# Mutations in a minibinder against bacterial ATPase P

The target was ATPase P from bacteria, or possibly a single domain of it.

Target sequence: MITINIPGNRKIAVKYLVLDYNGTLAIDGKLIAGVKQLLNTLSEQLEIYVLTADTFGTVKKELAGVNCQFSVIKPEEQDKQKEQFVTSLGKENVVAIGNGLNDALMLASAELGIVLLQAEGAAVKTMLSADAVCRQITDAIELLNHPLRLKATLRN

Starting binder sequence: QSEAERLRERAIELLREIAKLEGIEKPRNLPSNSFKGATEEELKRIVRRIRSYKEAVEEAKRRQ

Backbone model:
């Protein structure tokens, strides 16, 4: 669990991390360098759920040795399925990370939404749904691994 | 003030304007360091994208 008191704002107490695989953790099906170690460190504090639309052995193979759970989502209405997954965990307990248009509902629903710009950019509606912006996934995971940095980022 | 800082502030301002137009309550306050580490070129693309989105929202409202 990660707990942060934001002066003049709110208390954040999150237990779960929810994030997409493609476009968030991976480029062209390959896990982004450094993500594995950072996720494993973060898994000491948060239960990690990776949302995937496919059942390819590729995703399972790429995440081998990462302490996380998978949740398979169907191709249709992915934005609603992602939001429903966050709600099923208790949205007050969730930090969510994403960058695509189909991540907007998930980020808006979660207690803490982090949007990624990455090389392809982020959808404007998804930026509007977030509480914080990061350039890339490794920066976002690093913030969660260092809650005092996260507190400073969210403080006005 | 560097150009990157000016572009970051512009991006945040545009997002807040769009949030008002669409009645969105979250995010309430994107901090000034929200686009930290983005290059000037990345920020130019981001600002163009946000501005184009805002223009589309304004056009849709005029057609109502």
């Amino acid at each position: 669990m990660i707990t942060i008191n934001i002066p003049g704002n709110r208390k954040i107490a999150v237990k779960y991390l929810v994030l997409d695989y493609n476009g968030t953790l991976a480029i062209d099906g390959k896990l982004i360098a450094g993500v594995k170690q950072l996720l494993n460190t973060l898994s000491e504090q948060l239960e990690i759920y990776v949302l995937t639309a496919d059942t390819f052995g590729t995703v399972k193979k790429e995440l081998a040795g990462v302490n996380c759970q998978f949740s398979v989502i169907k191709p249709e209405e992915q934005d609603k399925q992602k939001e429903q997954f966050v709600t099923s965990l208790g949205k007050e307990n969730v930090v969510a990370i994403g960058n695509g248009l189909n991540d907007a509902l998930m980020l808006a629903s979660a207690e803490l939404g982090i949007v990624l710009l990455q090389a392809e950019g982020a959808a404007v509606k998804t930026m509007l749904s977030a509480d914080a912006v990061c350039r890339q996934i490794t920066d976002a995971i690093e913030l969660l691994n260092h809650p005092l940095r996260l507190k400073a980022t969210l403080r006005n | 003030q560097s150009e990157a800082e000016r572009l970051r502030e512009r991006a945040i301002e545009l997002l807040r304007e769009i949030a008002k137009l669409e009645g969105i309550e979250k995010p309430r306050n994107l901090p000034s360091n929200s686009f930290k580490g983005a290059t000037e070129e990345e920020l130019k693309r981001i600002v163009r994208r946000i501005r184009s989105y805002k223009e589309a929202v304004e056009e849709a409202k005029r057609r109502q």

All structures and binding outcomes described here were computed rather than measured.

## E22F

The first candidate put phenylalanine in place of E22, a residue of the binder's first helix that only grazed target L128. It came out behind the starting sequence in the prediction, so that sequence remained the working design. The complex could not be modelled reliably, which left the cause unclear.

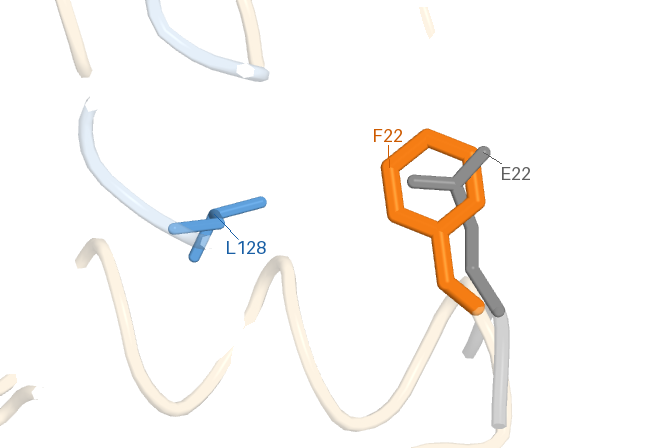
Close-up of E22F with target L128, showing the old side chain in gray, the new one in orange and the target in blue. Dashes in these pictures mark polar contacts in a single prediction; the text counts only contacts that most of the models share.

## L15W

Binder L15, also in the first helix, rested against target M127 and L128. Enlarging it to tryptophan was predicted to weaken binding, and the leucine stayed. No dependable pose emerged, so it is only a guess that the indole was too bulky for this hydrophobic patch.

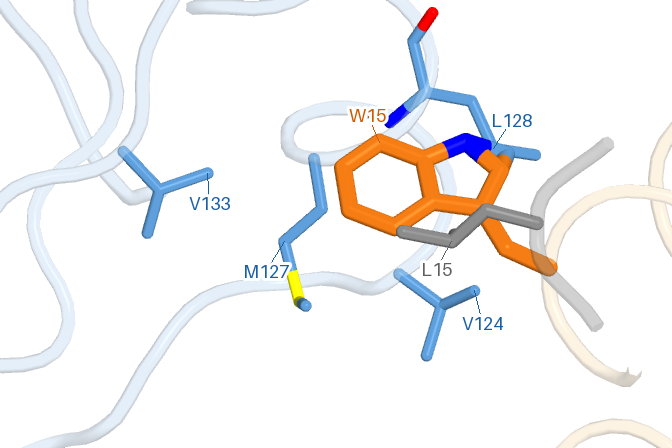
L15W beside target V124, M127, L128 and V133.

## N29R

N29 lay in the loop between the binder's helices and had no lasting contact with the target. With arginine there, predicted affinity was much higher, and the candidate became the working design. R29 itself only brushed target D131, but its neighbours gained contacts: binder R28 met target S129 and A130, and binder L30 met A130. The benefit was probably indirect, arising from a better-seated loop.

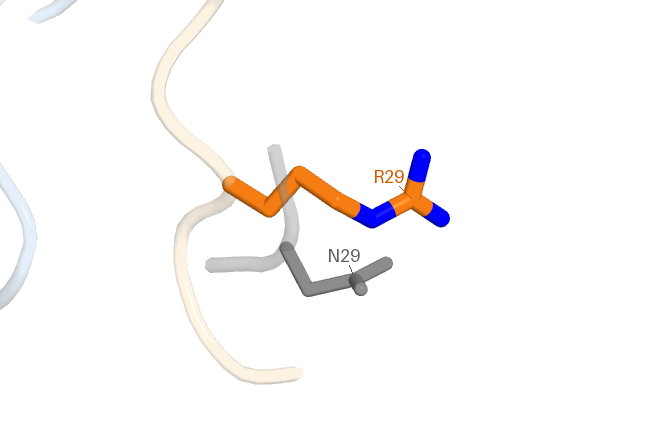
N29R, with no target residue near enough to be drawn.

## K36Y

Further along the loop, binder K36 made only slight contact with target R135. The tyrosine candidate ranked lower and was set aside. Y36 formed backbone hydrogen bonds with target V133 and R135 and lay against D139 and L143, while binder F35 also bonded to the V133 backbone. However, binder L30 lost target A130 and F35 lost target M127, losses that may have outweighed the gains.

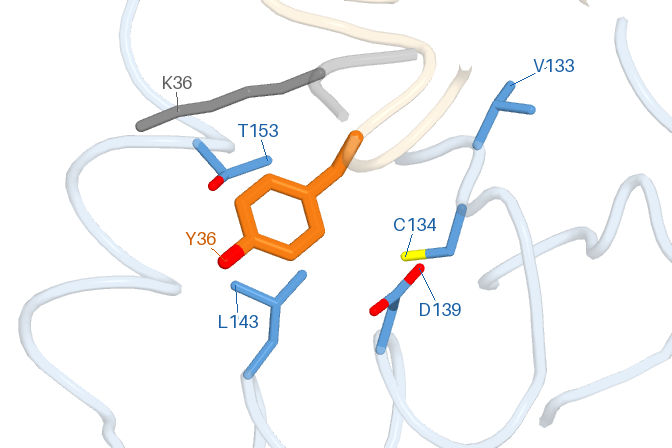
K36Y with target V133, C134, D139, L143 and T153, the old binder laid onto the new pose.

## P31T/K36Y

This candidate combined the same replacement of K36 with threonine at binder P31, a loop residue that touched target N156. The pair came out ahead in the prediction and was carried forward. T31 merely skimmed target R155, whereas Y36 contacted target C134, D139 and L143 and hydrogen-bonded to R149. Binder S34 and Y36 both bonded backbone to backbone with target V133, although binder F35 lost target L117 and M127.

Since K36Y alone had ranked lower, removing the rigid proline may have let the loop accommodate the tyrosine. P31T was never tested by itself.

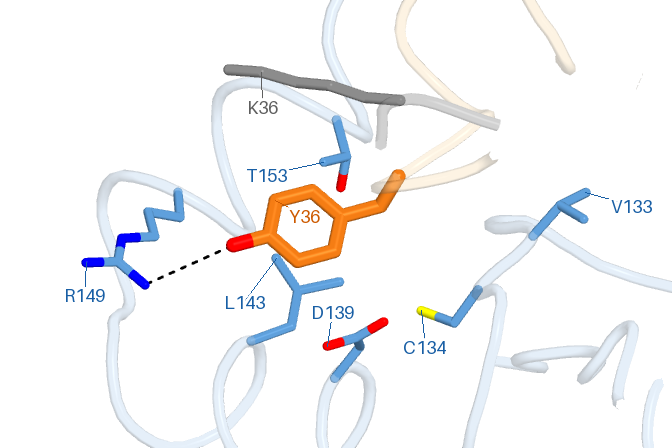
K36Y in the double mutant with target V133, C134, D139, L143, R149 and T153, the old binder laid onto the new pose.

## R49H

In the binder's second helix, R49 hydrogen-bonded to the backbone of target E120 and A122 and lay against G121 and V124. Histidine left predicted affinity essentially unchanged and was not adopted. H49 kept the A122 bond and the V124 contact, suggesting that the longer reach to E120 and G121 was dispensable.

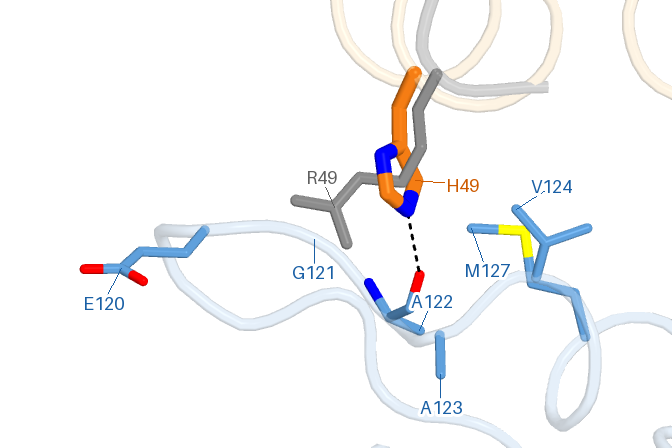
R49H beside the target stretch from E120 to V124, and M127.

## R28Q/Y36Q

Two binder loop residues became glutamine. R28 had formed a salt bridge with target D131 and hydrogen bonds to the backbone of L107, A108, A110 and S129, despite the like charge of target R10 nearby. Y36 had engaged target V133, C134, D139, L143 and R149.

The candidate fell far behind in the prediction and was discarded. Q28 only grazed target L128, and Q36 held no stable contact. Glutamine offers neither arginine's charge nor tyrosine's broad ring, but the loss could not be divided between the mutations.

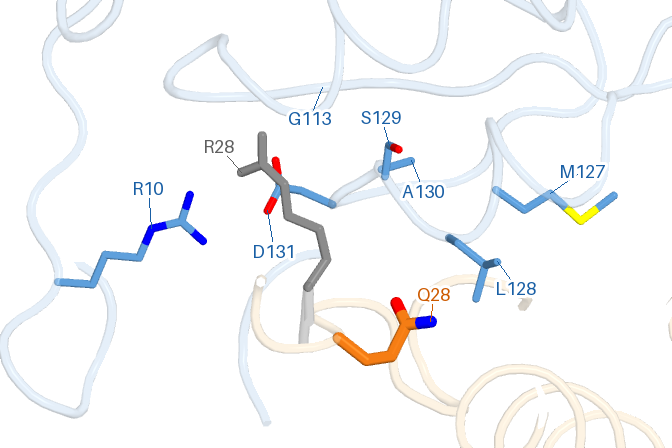
R28Q near target R10, L128, S129, A130 and D131.

## N33Y

Binder N33, in the loop, sat against target T153. Tyrosine here was predicted to weaken binding, so asparagine was retained. The ring added a contact with target A152, but binder Y36 lost target L143. The larger side chain may have disturbed the fit of the neighbouring loop residues.

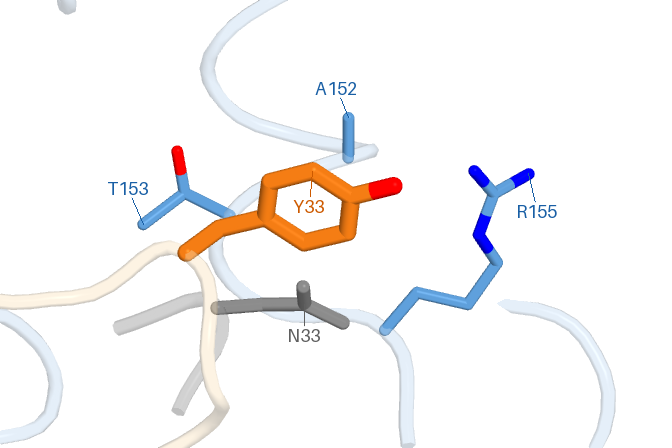
N33Y with target A152, T153 and R155.

## L30V/R49I

Valine replaced binder L30, which touched target D131, and isoleucine replaced binder R49, with its bonds to the backbone of target E120 and A122. Predicted affinity was much lower, and neither mutation was kept. The pose was too uncertain to assign a cause, although valine shortens the loop side chain and isoleucine cannot make side-chain hydrogen bonds.

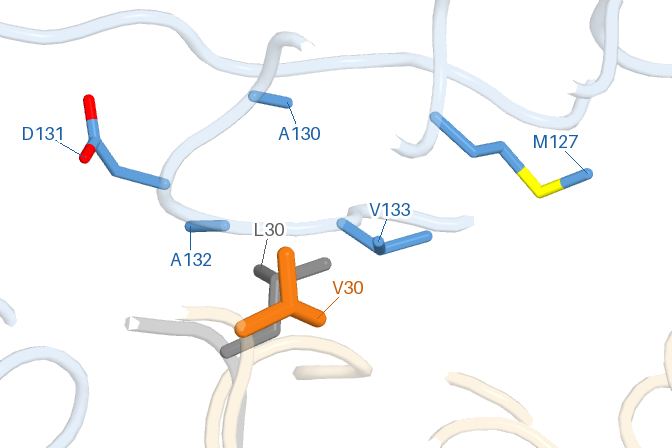
L30V near target M127 and the stretch from A130 to V133.

## Y53F

Y53, in the binder's second helix, leaned on target V124. Removing its hydroxyl made no appreciable difference to the ranking, and the working design stood. F53 touched both V124 and K125 of the target, and binder E22 gained a salt bridge with K125. The ring, rather than the hydroxyl, appeared to supply the useful contact.

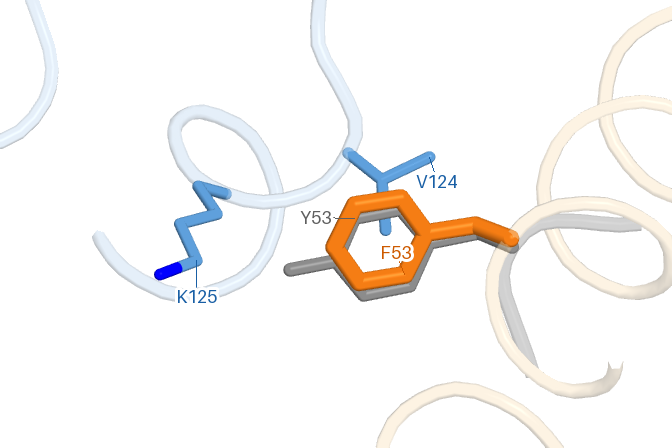
Y53F beside target V124 and K125.

## R49Y

Binder R49, which spanned target E120, G121, A122 and V124, was next changed to tyrosine. This candidate ranked lower and went no further. Y49 kept the A122 bond and V124 contact and added target M127. It lost E120 and G121, but histidine had lost those without penalty. The larger ring may have fitted less well, though the contacts did not explain the difference.

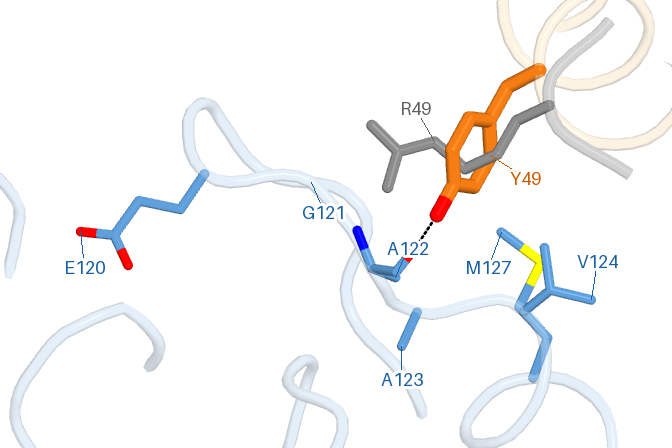
R49Y with target E120 to V124 and M127.

## L15F/R28Q

Phenylalanine replaced binder L15, which met target M127 and L128, and glutamine replaced binder R28, with its backbone hydrogen bonds and salt bridge to target D131. Together they were predicted to weaken binding greatly and were dropped. F15 kept the leucine's partners, whereas Q28 was left brushing L128. Binder R29 took up a bridge to D131, and binder I50 lost M127. The loss of R28's network was the likelier cause, though neither mutation was isolated.

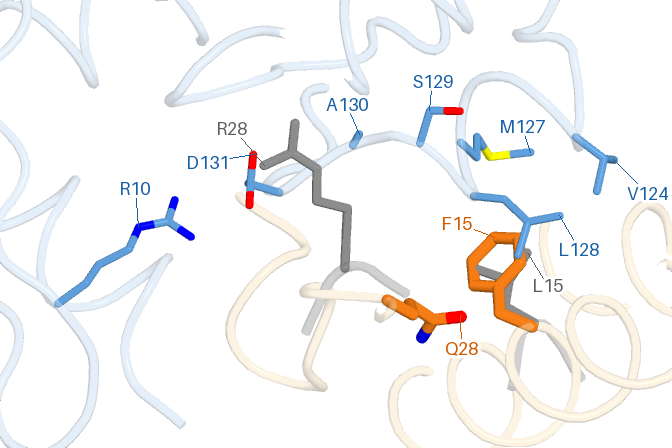
L15F/R28Q with target R10, V124 and M127 to D131.

## E42D

E42, in the binder's second helix, lay against target R135 but formed no salt bridge with it in the working design. Shortening it to aspartate put the candidate far ahead in the prediction, making it the new working design. D42 kept the contact and formed the salt bridge, while the backbone of binder N33 gained a hydrogen bond to target T153. The shorter, less flexible side chain probably held the same charge in a better position.

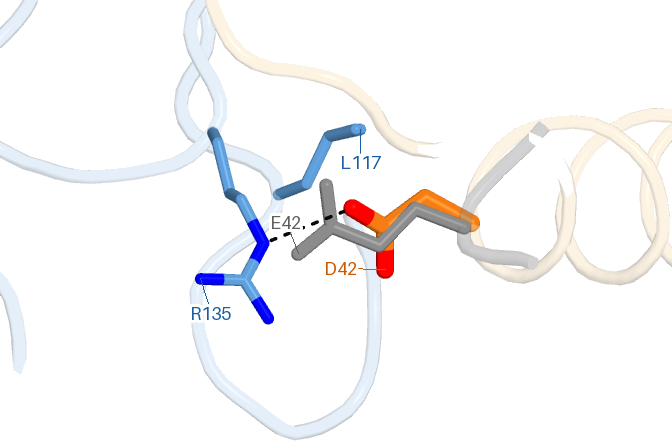
E42D beside target L117 and R135.

## L30H

Binder L30 now rested on target D131 and V133. With histidine in its place the candidate ranked much lower and was not kept. H30 hydrogen-bonded to the backbone of target M127 and A130, but binder S34 lost its backbone pairing with V133 and binder L15 lost M127. New polar bonds apparently could not make up for the leucine's nonpolar fit.

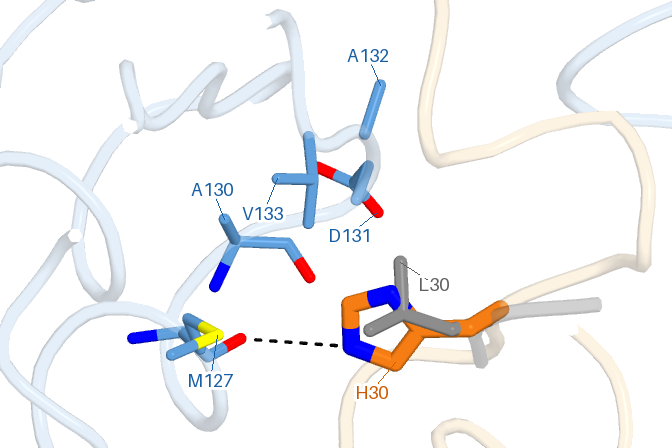
L30H with target M127 and A130 to V133.

## L30D

The same leucine, lying against target D131 and V133, was then changed to aspartate. Predicted affinity dropped sharply, and L30 remained. D30 only grazed target N156, and binder R28 lost its hold on target S129 and A130. A carboxylate would be expected both to repel D131 and to suit the nonpolar V133 poorly.

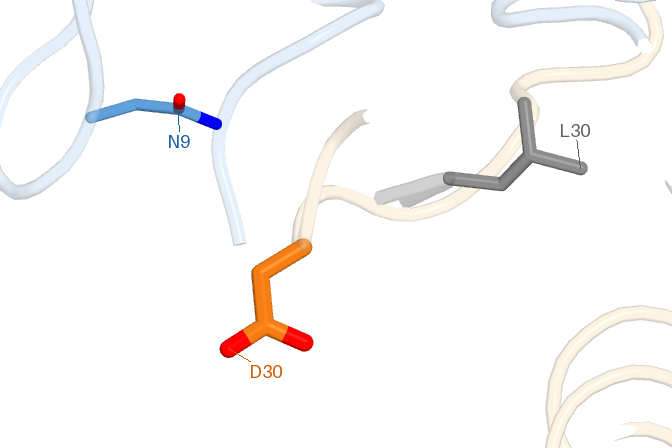
L30D with target N9, the old binder laid onto the new pose.

## A38Y/Y53W

Both mutations added bulk to the binder: loop residue A38 had lightly touched target L117 and R135, and Y53 had rested on target V124. The pair came out far behind in the prediction and was abandoned. Y38 hydrogen-bonded to the backbone of target L117, C134 and R135, and W53 spread over V124, K125 and L128. Meanwhile, binder N33 lost its bond to target T153, Y36 its backbone bond to R135, and I46 its contact with M127. Either ring, or both, may have displaced a better existing arrangement.

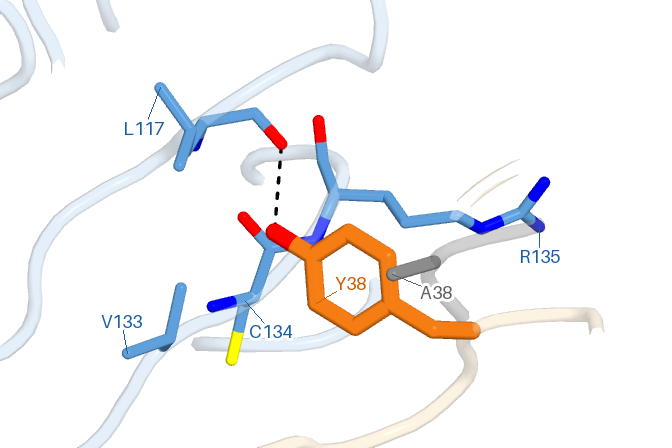
A38Y beside target L117, V133, C134 and R135.

## R28N/L30I

Asparagine replaced binder R28, which bridged to target D131 and bonded to the backbone from L107 to S129 at several points, and isoleucine replaced binder L30, which touched D131 and V133. The candidate ranked lower, leaving the working design unchanged. I30 preserved the leucine's contacts and added target A130, but N28 reached only L128. This again pointed to the missing arginine, without excluding a cost from isoleucine.

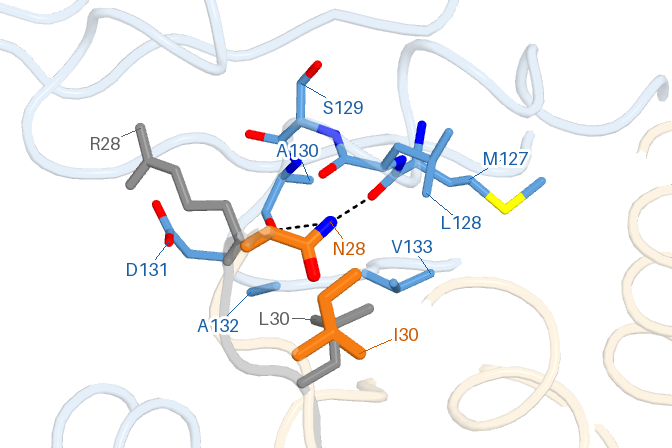
R28N/L30I with the target stretch from M127 to V133.

## F35Q

F35, in the binder's loop, lay against target V133. Glutamine was predicted to weaken binding substantially and was not carried forward. Q35 scarcely reached V133, binder N33 lost its bond to target T153, and binder R49 lost target G121. The hydrophobic ring had probably helped seat the loop against this strand.

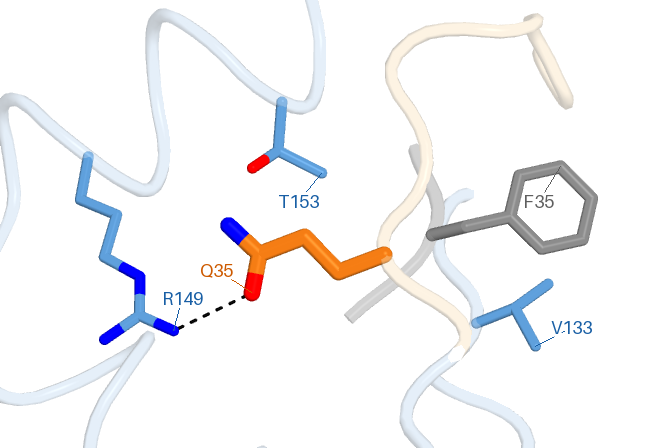
F35Q with target V133, R149 and T153.

## The final design

The best design carried N29R/P31T/K36Y/E42D. It ranked far higher than the starting binder, and its interface was predicted with confidence.

Final binder sequence: QSEAERLRERAIELLREIAKLEGIEKPRRLTSNSFYGATEEDLKRIVRRIRSYKEAVEEAKRRQ

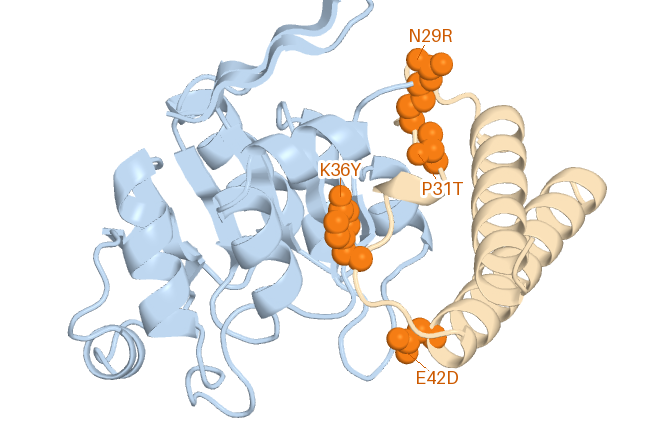
The final complex, with the target in pale blue, the binder in pale orange and the side chains that differ from the start as orange spheres.

## What the predictions favored

The binder's loop carried much of the modelled interface. The predictions favored arginine at 28, pairing with target D131 and donating hydrogen bonds to the nearby backbone, although this position was only mutated alongside others. They also favored arginine at 29, despite its scant direct contact, and hydrophobic L30 and F35 against target V133. Binder S34 and Y36 paired with the backbone of that strand, but tyrosine at 36 helped only when accompanied by P31T.

In the helices, the short acid D42 suited target R135. Binder L15, I46, I50 and Y53 covered the nonpolar surface formed by target L117, V124, M127 and L128, with phenylalanine serving equally at 53. Position 49 accepted arginine or histidine, each bonding to the backbone of target A122.

The predictions disfavored histidine or aspartate at 30, glutamine at 35, and every candidate lacking R28. They also went against tryptophan at 15, phenylalanine at 22, tyrosine at 33 or 49, and the A38Y/Y53W pair. Larger rings often added contacts yet ranked lower, in several cases as the loop lost contacts elsewhere.